An aspartate in a loop of the target sits among histidine, tyrosine and arginine side chains from the starting antibody Fv. The target is a DUF1905 domain-containing protein from Alphaproteobacteria. All structures and outcomes here are computed, and experiments might show otherwise.

Target: MPHAEITFSTRILRKQDDLPRYVVVKPAHVPGRNSAFPAEVTLNGIGPFERNIRPWGKGSDVFFFNLTAAQCAKAGLKTNDTCQVTITPKG

Starting Fv: VH: QVQLVQSGAEVKKPGASVKVSCKASGYTSANHAMHWVRQAPGQGLEWMGRIVPGSGDTKYAPRLQDRVTMTRDTSTSTVYMELSSLRSEDTAVYYCARMFQNVNVKHYWGQGTTVTVSS VL: DVVMTQSPLSLPVTLGQPASISCKSSQSDEHSYGDIFPNWFQQRPGQSPRRLIYETSERDSGVPDRFSGSGSGTDFTLKISRVEAEDVGVYYCMQMGQYPRTFGQGTRLEIK

Structure prediction before any mutation:
């Protein structure tokens, strides 16, 4: 099943300073998905870089992916900043 | 320059408790987690848990959560790890460590504290 | 818990030759982890561990450029392009994706 490129704005989140930052991907942006899938992502146009877009928990329709500090710095992003996210599923 | 200085070596009997301190000097941040890692003789590294000094918030390794307690004293920039009901297999070097992902902040380990549990 | 499996566990190397250490994360935790961005640590004989690489591929300050990290998904690698005598020690990967933190078993690097 083909899956289109997805663009949306969201906040960069982080639970603790010793855990990665992450992006939440809402169900409306991943219709028909119920398992992890590989993608290329950009943050404010910076990238692309490969990520596995994963469900929040088993059976969840909410997905996420983690970011590195280096990627956030390159995109000019700090925790809680809003960014334009583009997800291009692979395959 | 940041240093993590730990308390001195301890010899304990099975069933006792040990409390190891880790003082940060040259750097203080109550929002940055301090981790505890131990290493039994000739063995690899085992993560025990971490504490966020400002909030006192803790996370413990599930294998140890019933025996480990981490606390802090923010006025002295010191964190503590207490392990109770000691067993011979708890004989190890205990390290505190800062585990940062920030490019400009060095990742520091204390010098280690040897705890020997002998019957 | 995420299991980190290193290979080889013992790595004898001739001075000046390259070395490569593999670290694989378990697949049993696919539902909740996301990318794990391993750190790599070096522990010289009798010393505390020292970070070499963070976030898979970023060299820590003061780490020579002969050390490099790479990988994605579940497969990660630490490479030393030309081993020097000071590189003797045990190397550990550690996952950063979730609690509990987990280390690989360690790879002992020795000079032949």
């Amino acid at each position: 099943m083909p899956h289109a490129e997805i663009t949306f704005s969201t906040r960069i989140l982080r639970k603790q300073d010793d855990l990665p930052r992450y992006v939440v991907v809402k169900p409306a942006h991943v219709p028909g998905r119920n398992s992890a899938f590989p993608a290329e992502v950009t943050l404010n146009g910076i990238g692309p870089f490969e990520r596995n877009i994963r469900p929040w928990g088993k059976g969840s329709d909410v997905f996420f992916f983690n970011l590195t500090a280096a990627q956030c710095a390159k995109a000019g992003l700090k925790t809680n900043d809003t960014c334009q996210v583009t997800i291009t599923p692979k395959g | 320059q940041v240093q993590l200085v730990q308390s001195g070596a301890e010899v304990k009997k099975p069933g006792a408790s040990v409390k190891v301190s880790c003082k940060a000097s040259g750097y203080t941040s109550a929002n940055h987690a301090m981790h505890w890692v131990r290493q039994a003789p000739g063995q690899g590294l085992e993560w025990m848990g971490r504490i966020v000094p400002g909030s006192g918030d803790t996370k413990y390794a599930p294998r140890l959560q019933d025996r480990v307690t981490m606390t802090r004293d923010t006025s002295t920039s010191t964190v503590y790890m207490e392990l109770s009901s000691l067993r011979s297999e708890d004989t190890a070097v205990y390290y505190c460590a800062r585990m940062f992902q920030n490019v400009n902040v060095k990742h520091y380990w204390g010098q280690g504290t040897t705890v020997t549990v002998s019957s | 818990d995420v299991v980190m499996t290193q290979s080889p566990l013992s790595l004898p190397v001739t001075l000046g030759q390259p070395a490569s250490i593999s670290c694989k994360s378990s697949q049993s935790d696919e539902h909740s982890y996301g990318d794990i961005f391993p750190n790599w640590f070096q522990q010289r004989p009798g010393q505390s561990p020292r970070r070499l690489i963070y976030e898979t591929s970023e060299r820590d300050s003061g780490v020579p450029d002969r050390f490099s990290g790479s990988g994605s998904g579940t497969d990660f690698t630490l490479k030393i392009s030309r081993v020097e005598a000071e590189d003797v020690g045990v190397y550990y990967c550690m996952q950063m994706g979730q609690y509990p933190r987990t280390f690989g078993q360690g790879t002992r690097l020795e000079i032949k």

Numbering runs sequentially along each chain. Binder residues carry VH or VL, and unprefixed residues are the target's. The aspartate, D18, hydrogen bonds to VH H35 and VL Y99 and forms a salt bridge with VL R101. Each variant is compared with the best design so far, the parent sequence.

The first variant combines VL G34H and VL Q98L. The glycine grazes R54, F64 and N66, and the glutamine brushes L19. The pair is predicted to be damaging. No reliable pose emerges, so contacts cannot explain the result.

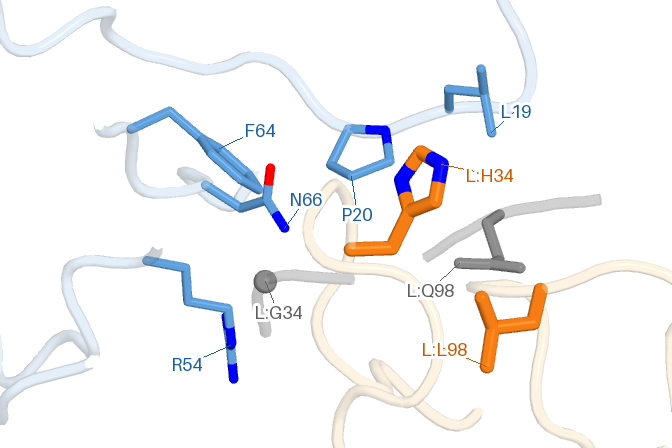
VL G34H and VL Q98L near L19, R54, F64 and N66, with old side chains gray, new ones orange and target residues blue. Dashes in these pictures mark polar contacts in a single prediction; the text follows the consensus of the predictions, so the two can differ.

Next come VL E55Y and VL M96W. The glutamate rests against T68 and A69 and hydrogen bonds to the backbone of A69 and A70, while the methionine skims D18, L19 and P20. This variant scores below the parent sequence. Its placement is uncertain, though either large ring might crowd the interface.

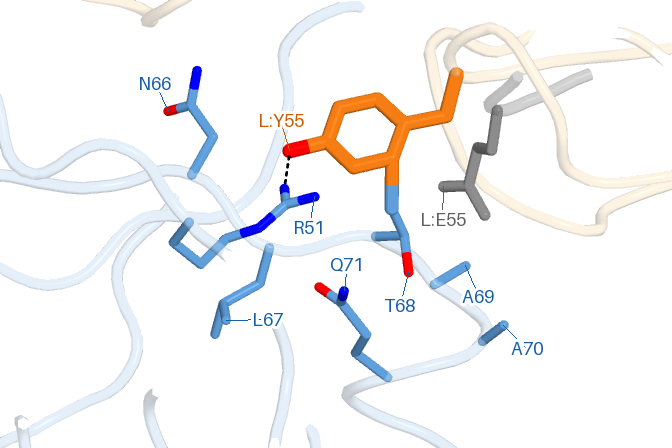
VL E55Y beside T68, A69 and A70.

VH N31K changes a CDR-H1 residue in faint contact with D17, and VH N102E changes a CDR-H3 residue with no steady partner. The modelled interface improves greatly, and both swaps enter the parent sequence. The lysine still only grazes D17, but the glutamate forms salt bridges with R14 and R21, and VH V103 settles against A69. Pairing an acid with these loop arginines probably supplies the gain, although the swaps are not separated here.

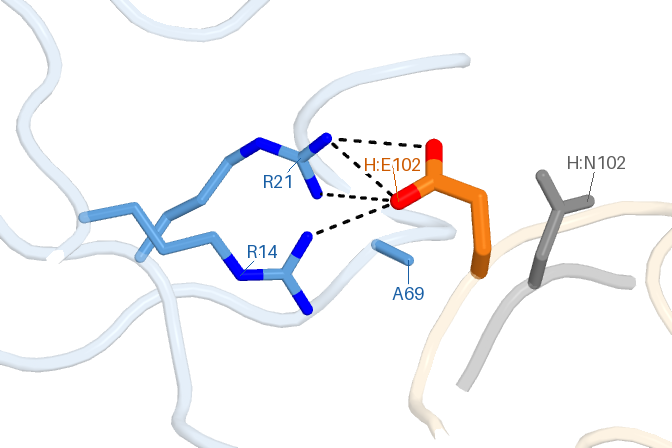
VH N102E with R14, R21 and A69.

VL D35M replaces an aspartate whose backbone bonds to N66, while VL Y99W replaces the tyrosine that bonds to D18 and lies against D18 and L19. The result is a poorer predicted binder. Methionine leans on R51 and tryptophan keeps only L19, while VL R101 loses its salt bridge to D18. New VH contacts with Q16 and D17 apparently fail to offset the lost polar bonds.

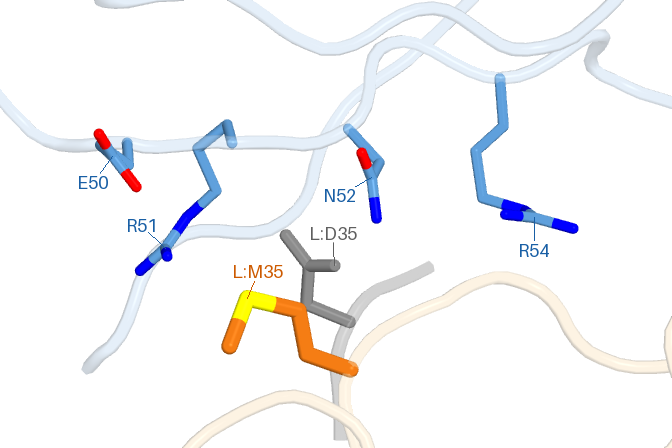
VL D35M with E50, R51, N52 and R54.

VH R50N and VH E102W exchange an arginine lightly touching Q16 and D18 and the glutamate paired with R14 and R21. The modelled interface deteriorates sharply. The asparagine finds no stable partner. The tryptophan covers L19, P20 and T68 and bonds to R14 through its backbone, but the salt bridges vanish and VH V103 leaves A69. Added hydrophobic contact seems a poor substitute for charge pairing.

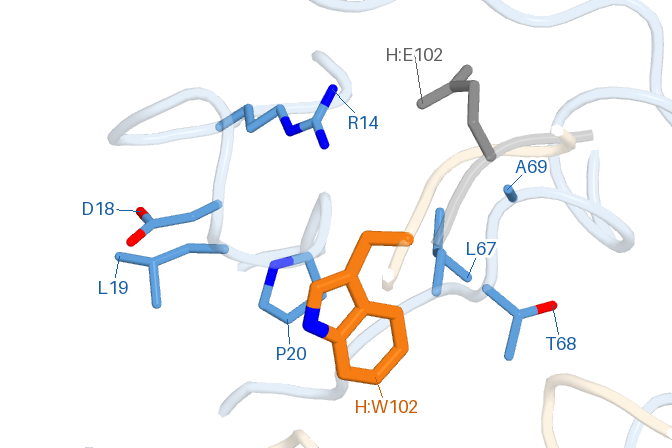
VH E102W near R14, L19, P20 and T68, with the old binder overlaid on the new pose.

In VH Q101Y with VL F37Y, the outgoing glutamine bonds to R14 through its backbone, and the phenylalanine contacts R51, N66, L67 and T68. This variant is expected to be a weaker binder. Yet VH Y101 keeps the R14 bond and lies along D17 to P20, and VL Y37 hydrogen bonds to R51 while giving up N66 and L67. The contacts offer no clear explanation.

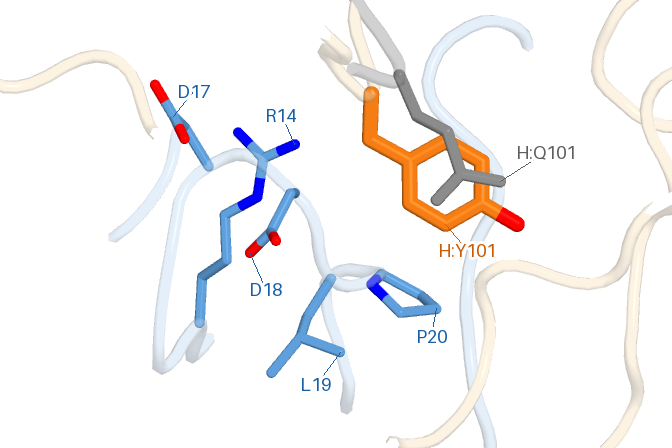
VH Q101Y with R14 and the loop from D17 to P20.

VH E102Q neutralizes the partner of R14 and R21, and VL Q98Y replaces a residue at the edge of L19. Together they score below the parent sequence. VH Q102 merely brushes A69, and the tyrosine makes no lasting contact. Since glutamine is nearly glutamate's size, the missing charge is the likely cause.

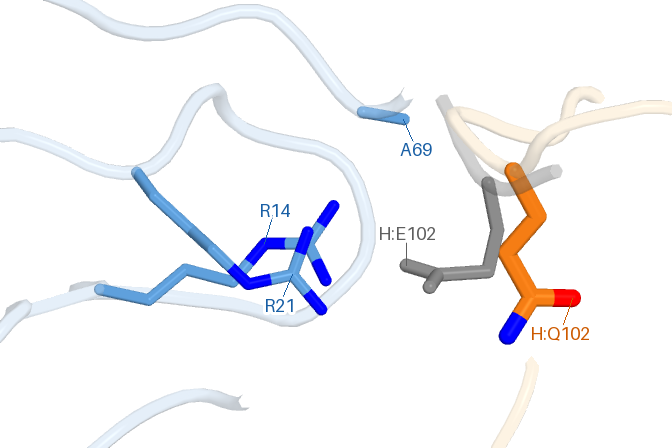
VH E102Q with R14, R21 and A69.

VH V52I and VL Y33H alter residues that graze Q16 and F64, respectively. The pair is predicted to be tolerated, with no gain, and the parent sequence stays. Isoleucine remains marginal at Q16, and the histidine's backbone bonds to R54, which seems to add little.

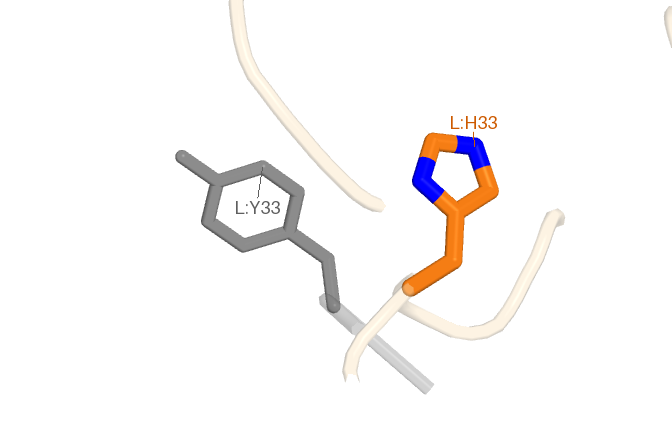
VL Y33H, with the old binder overlaid on the new pose and no target residue near enough to draw.

VL E58H changes a CDR-L2 residue resting on A70, and VL G97T changes a CDR-L3 glycine skimming L19 and P20. The combination is predicted to be advantageous and is carried forward. Histidine keeps the A70 contact, threonine reaches P20, and VL D35 now lies against R51. Filling space beside the proline may help, but neither swap can be credited alone.

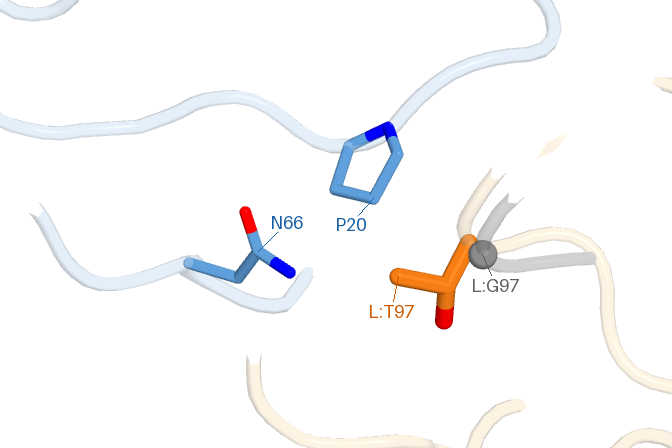
VL G97T with P20 and N66.

VL Y33H returns, now with VL R101F. The tyrosine brushes F64 and N66, while the arginine holds D18 by a salt bridge and a bond to its backbone. This is a better predicted binder and becomes the parent sequence. The histidine's backbone again bonds to R54, phenylalanine lies against D18 and L19, and VH Q101 gains bonds to the backbone of D17 and D18, though VL T97 eases off P20. Because VL Y33H was earlier part of a neutral pair, the phenylalanine is the likelier contributor, perhaps by letting the target loop seat against CDR-H3.

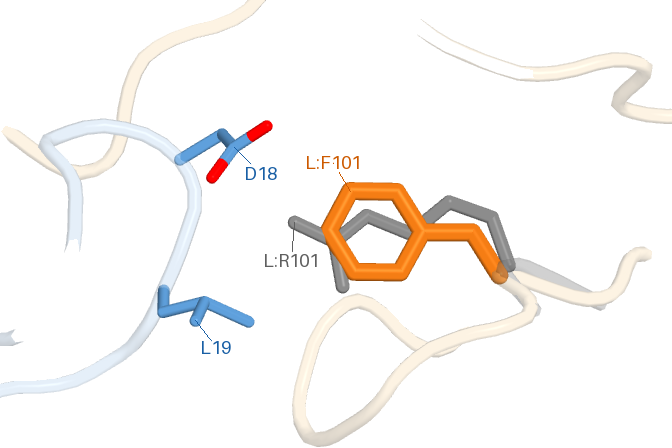
VL R101F with D18 and L19.

VL T97N and VL Y99S replace a threonine now loosely touching L19, P20 and N66 and the tyrosine on D18 and L19. The modelled interface deteriorates. Asparagine keeps the same faint contacts, but serine has no steady partner, and VH H32 loses its bond to D17. Serine is probably too short to stand in for the ring and its hydroxyl.

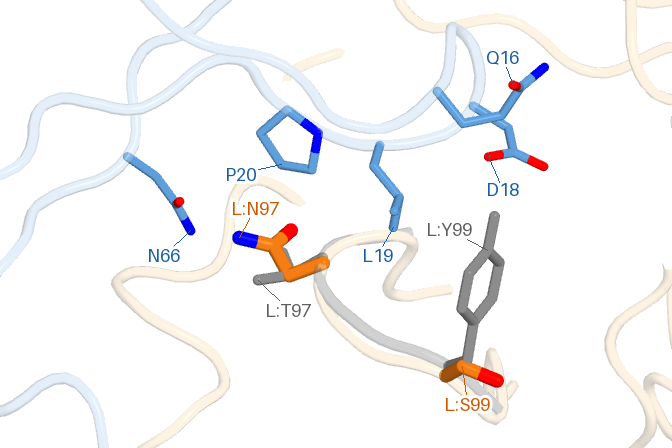
VL T97N and VL Y99S with D18, L19, P20 and N66.

VH K31N reverts a lysine whose backbone bonds to Q16, and VH E102D shortens the acid facing R14 and R21. The variant scores level with the parent sequence and is not kept. Both positions retain those interactions, although the bond from VH H32 to D17 goes. This suggests that the earlier large gain comes from negative charge at VH 102 rather than from the lysine.

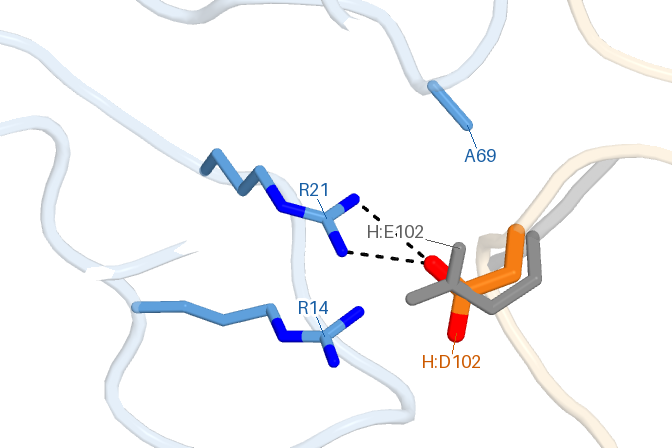
VH E102D with R14, R21 and A69.

VH F100I and VH V103I change CDR-H3 residues lying on D17 and on the helical A69, A70 and A73, respectively. Predicted binding is essentially unchanged, so the parent sequence stands. VH I100 still meets D17, and VH I103 keeps A70 and A73. Both sites seem to accept another hydrophobic shape.

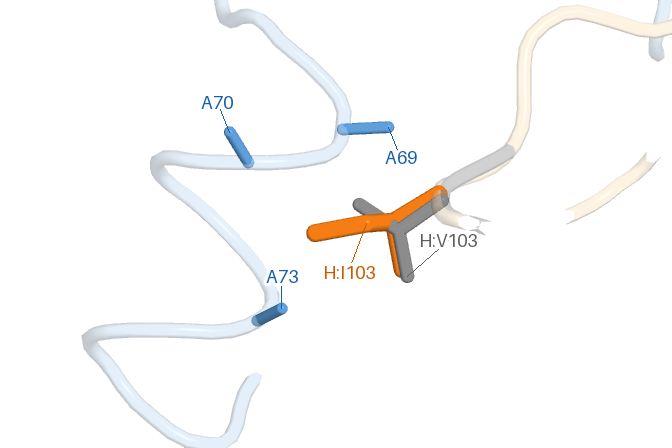
VH V103I with A69, A70 and A73.

VL S32I replaces a serine skirting R54, P55, W56 and F64, and VL E55L replaces the glutamate bonded to the backbone of A69 and A70. The pair is expected to give a much weaker binder. Isoleucine meets R54, leucine keeps only T68, and VH V103 and VL H58 lose A73 and A70, respectively. A carboxylate can accept bonds from exposed amides at the start of a helix and leucine cannot, which plausibly explains much of the drop.

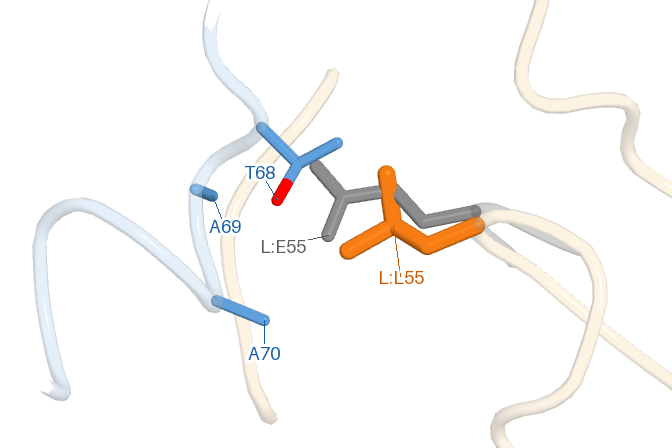
VL E55L with T68, A69 and A70.

VL H31A trims a histidine grazing W56 and G57, and VL F37Y adds a hydroxyl to the ring on R51 and T68. These swaps are predicted to be tolerated but bring no advantage and are not kept. Alanine makes no steady contact, and tyrosine bonds to R51, perhaps balancing the loss of the VL D35 backbone bond to N66. This hints that VH Q101Y is the costly half of the earlier tyrosine pair, though the backgrounds differ.

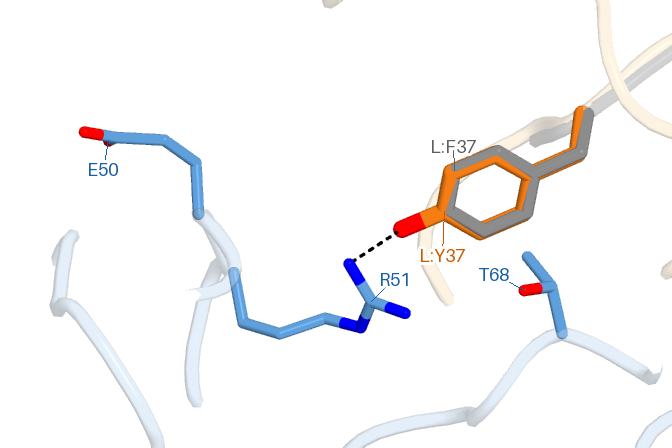
VL F37Y with E50, R51 and T68.

The best design overall carries VH N31K and VH N102E with VL Y33H, VL E58H, VL G97T and VL R101F. It is a far better predicted binder than the start, with a confidently modelled interface.

Final Fv: VH: QVQLVQSGAEVKKPGASVKVSCKASGYTSAKHAMHWVRQAPGQGLEWMGRIVPGSGDTKYAPRLQDRVTMTRDTSTSTVYMELSSLRSEDTAVYYCARMFQEVNVKHYWGQGTTVTVSS VL: DVVMTQSPLSLPVTLGQPASISCKSSQSDEHSHGDIFPNWFQQRPGQSPRRLIYETSHRDSGVPDRFSGSGSGTDFTLKISRVEAEDVGVYYCMQMTQYPFTFGQGTRLEIK

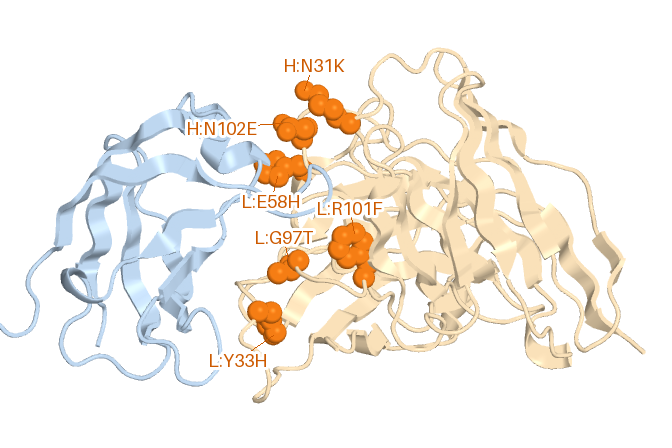
The whole final complex, with the target pale blue, the binder pale orange and side chains that differ from the start as orange spheres.

The predictions favor an acid at VH 102, either glutamate or aspartate, to pair with R14 and R21. Around D18 and L19 they favor tyrosine at VL 99 and probably phenylalanine at VL 101, with VH H35, VH R50 and VH Q101 supplying polar partners for D18. The helix appears to want glutamate at VL 55 for its backbone and valine or isoleucine at VH 103 for its alanines, while R51 and T68 accept phenylalanine or tyrosine at VL 37. Although the swaps all come in pairs, the predictions argue against neutral residues at VH 102 or VL 55, serine or tryptophan at VL 99, and trading these polar bonds for hydrophobic bulk.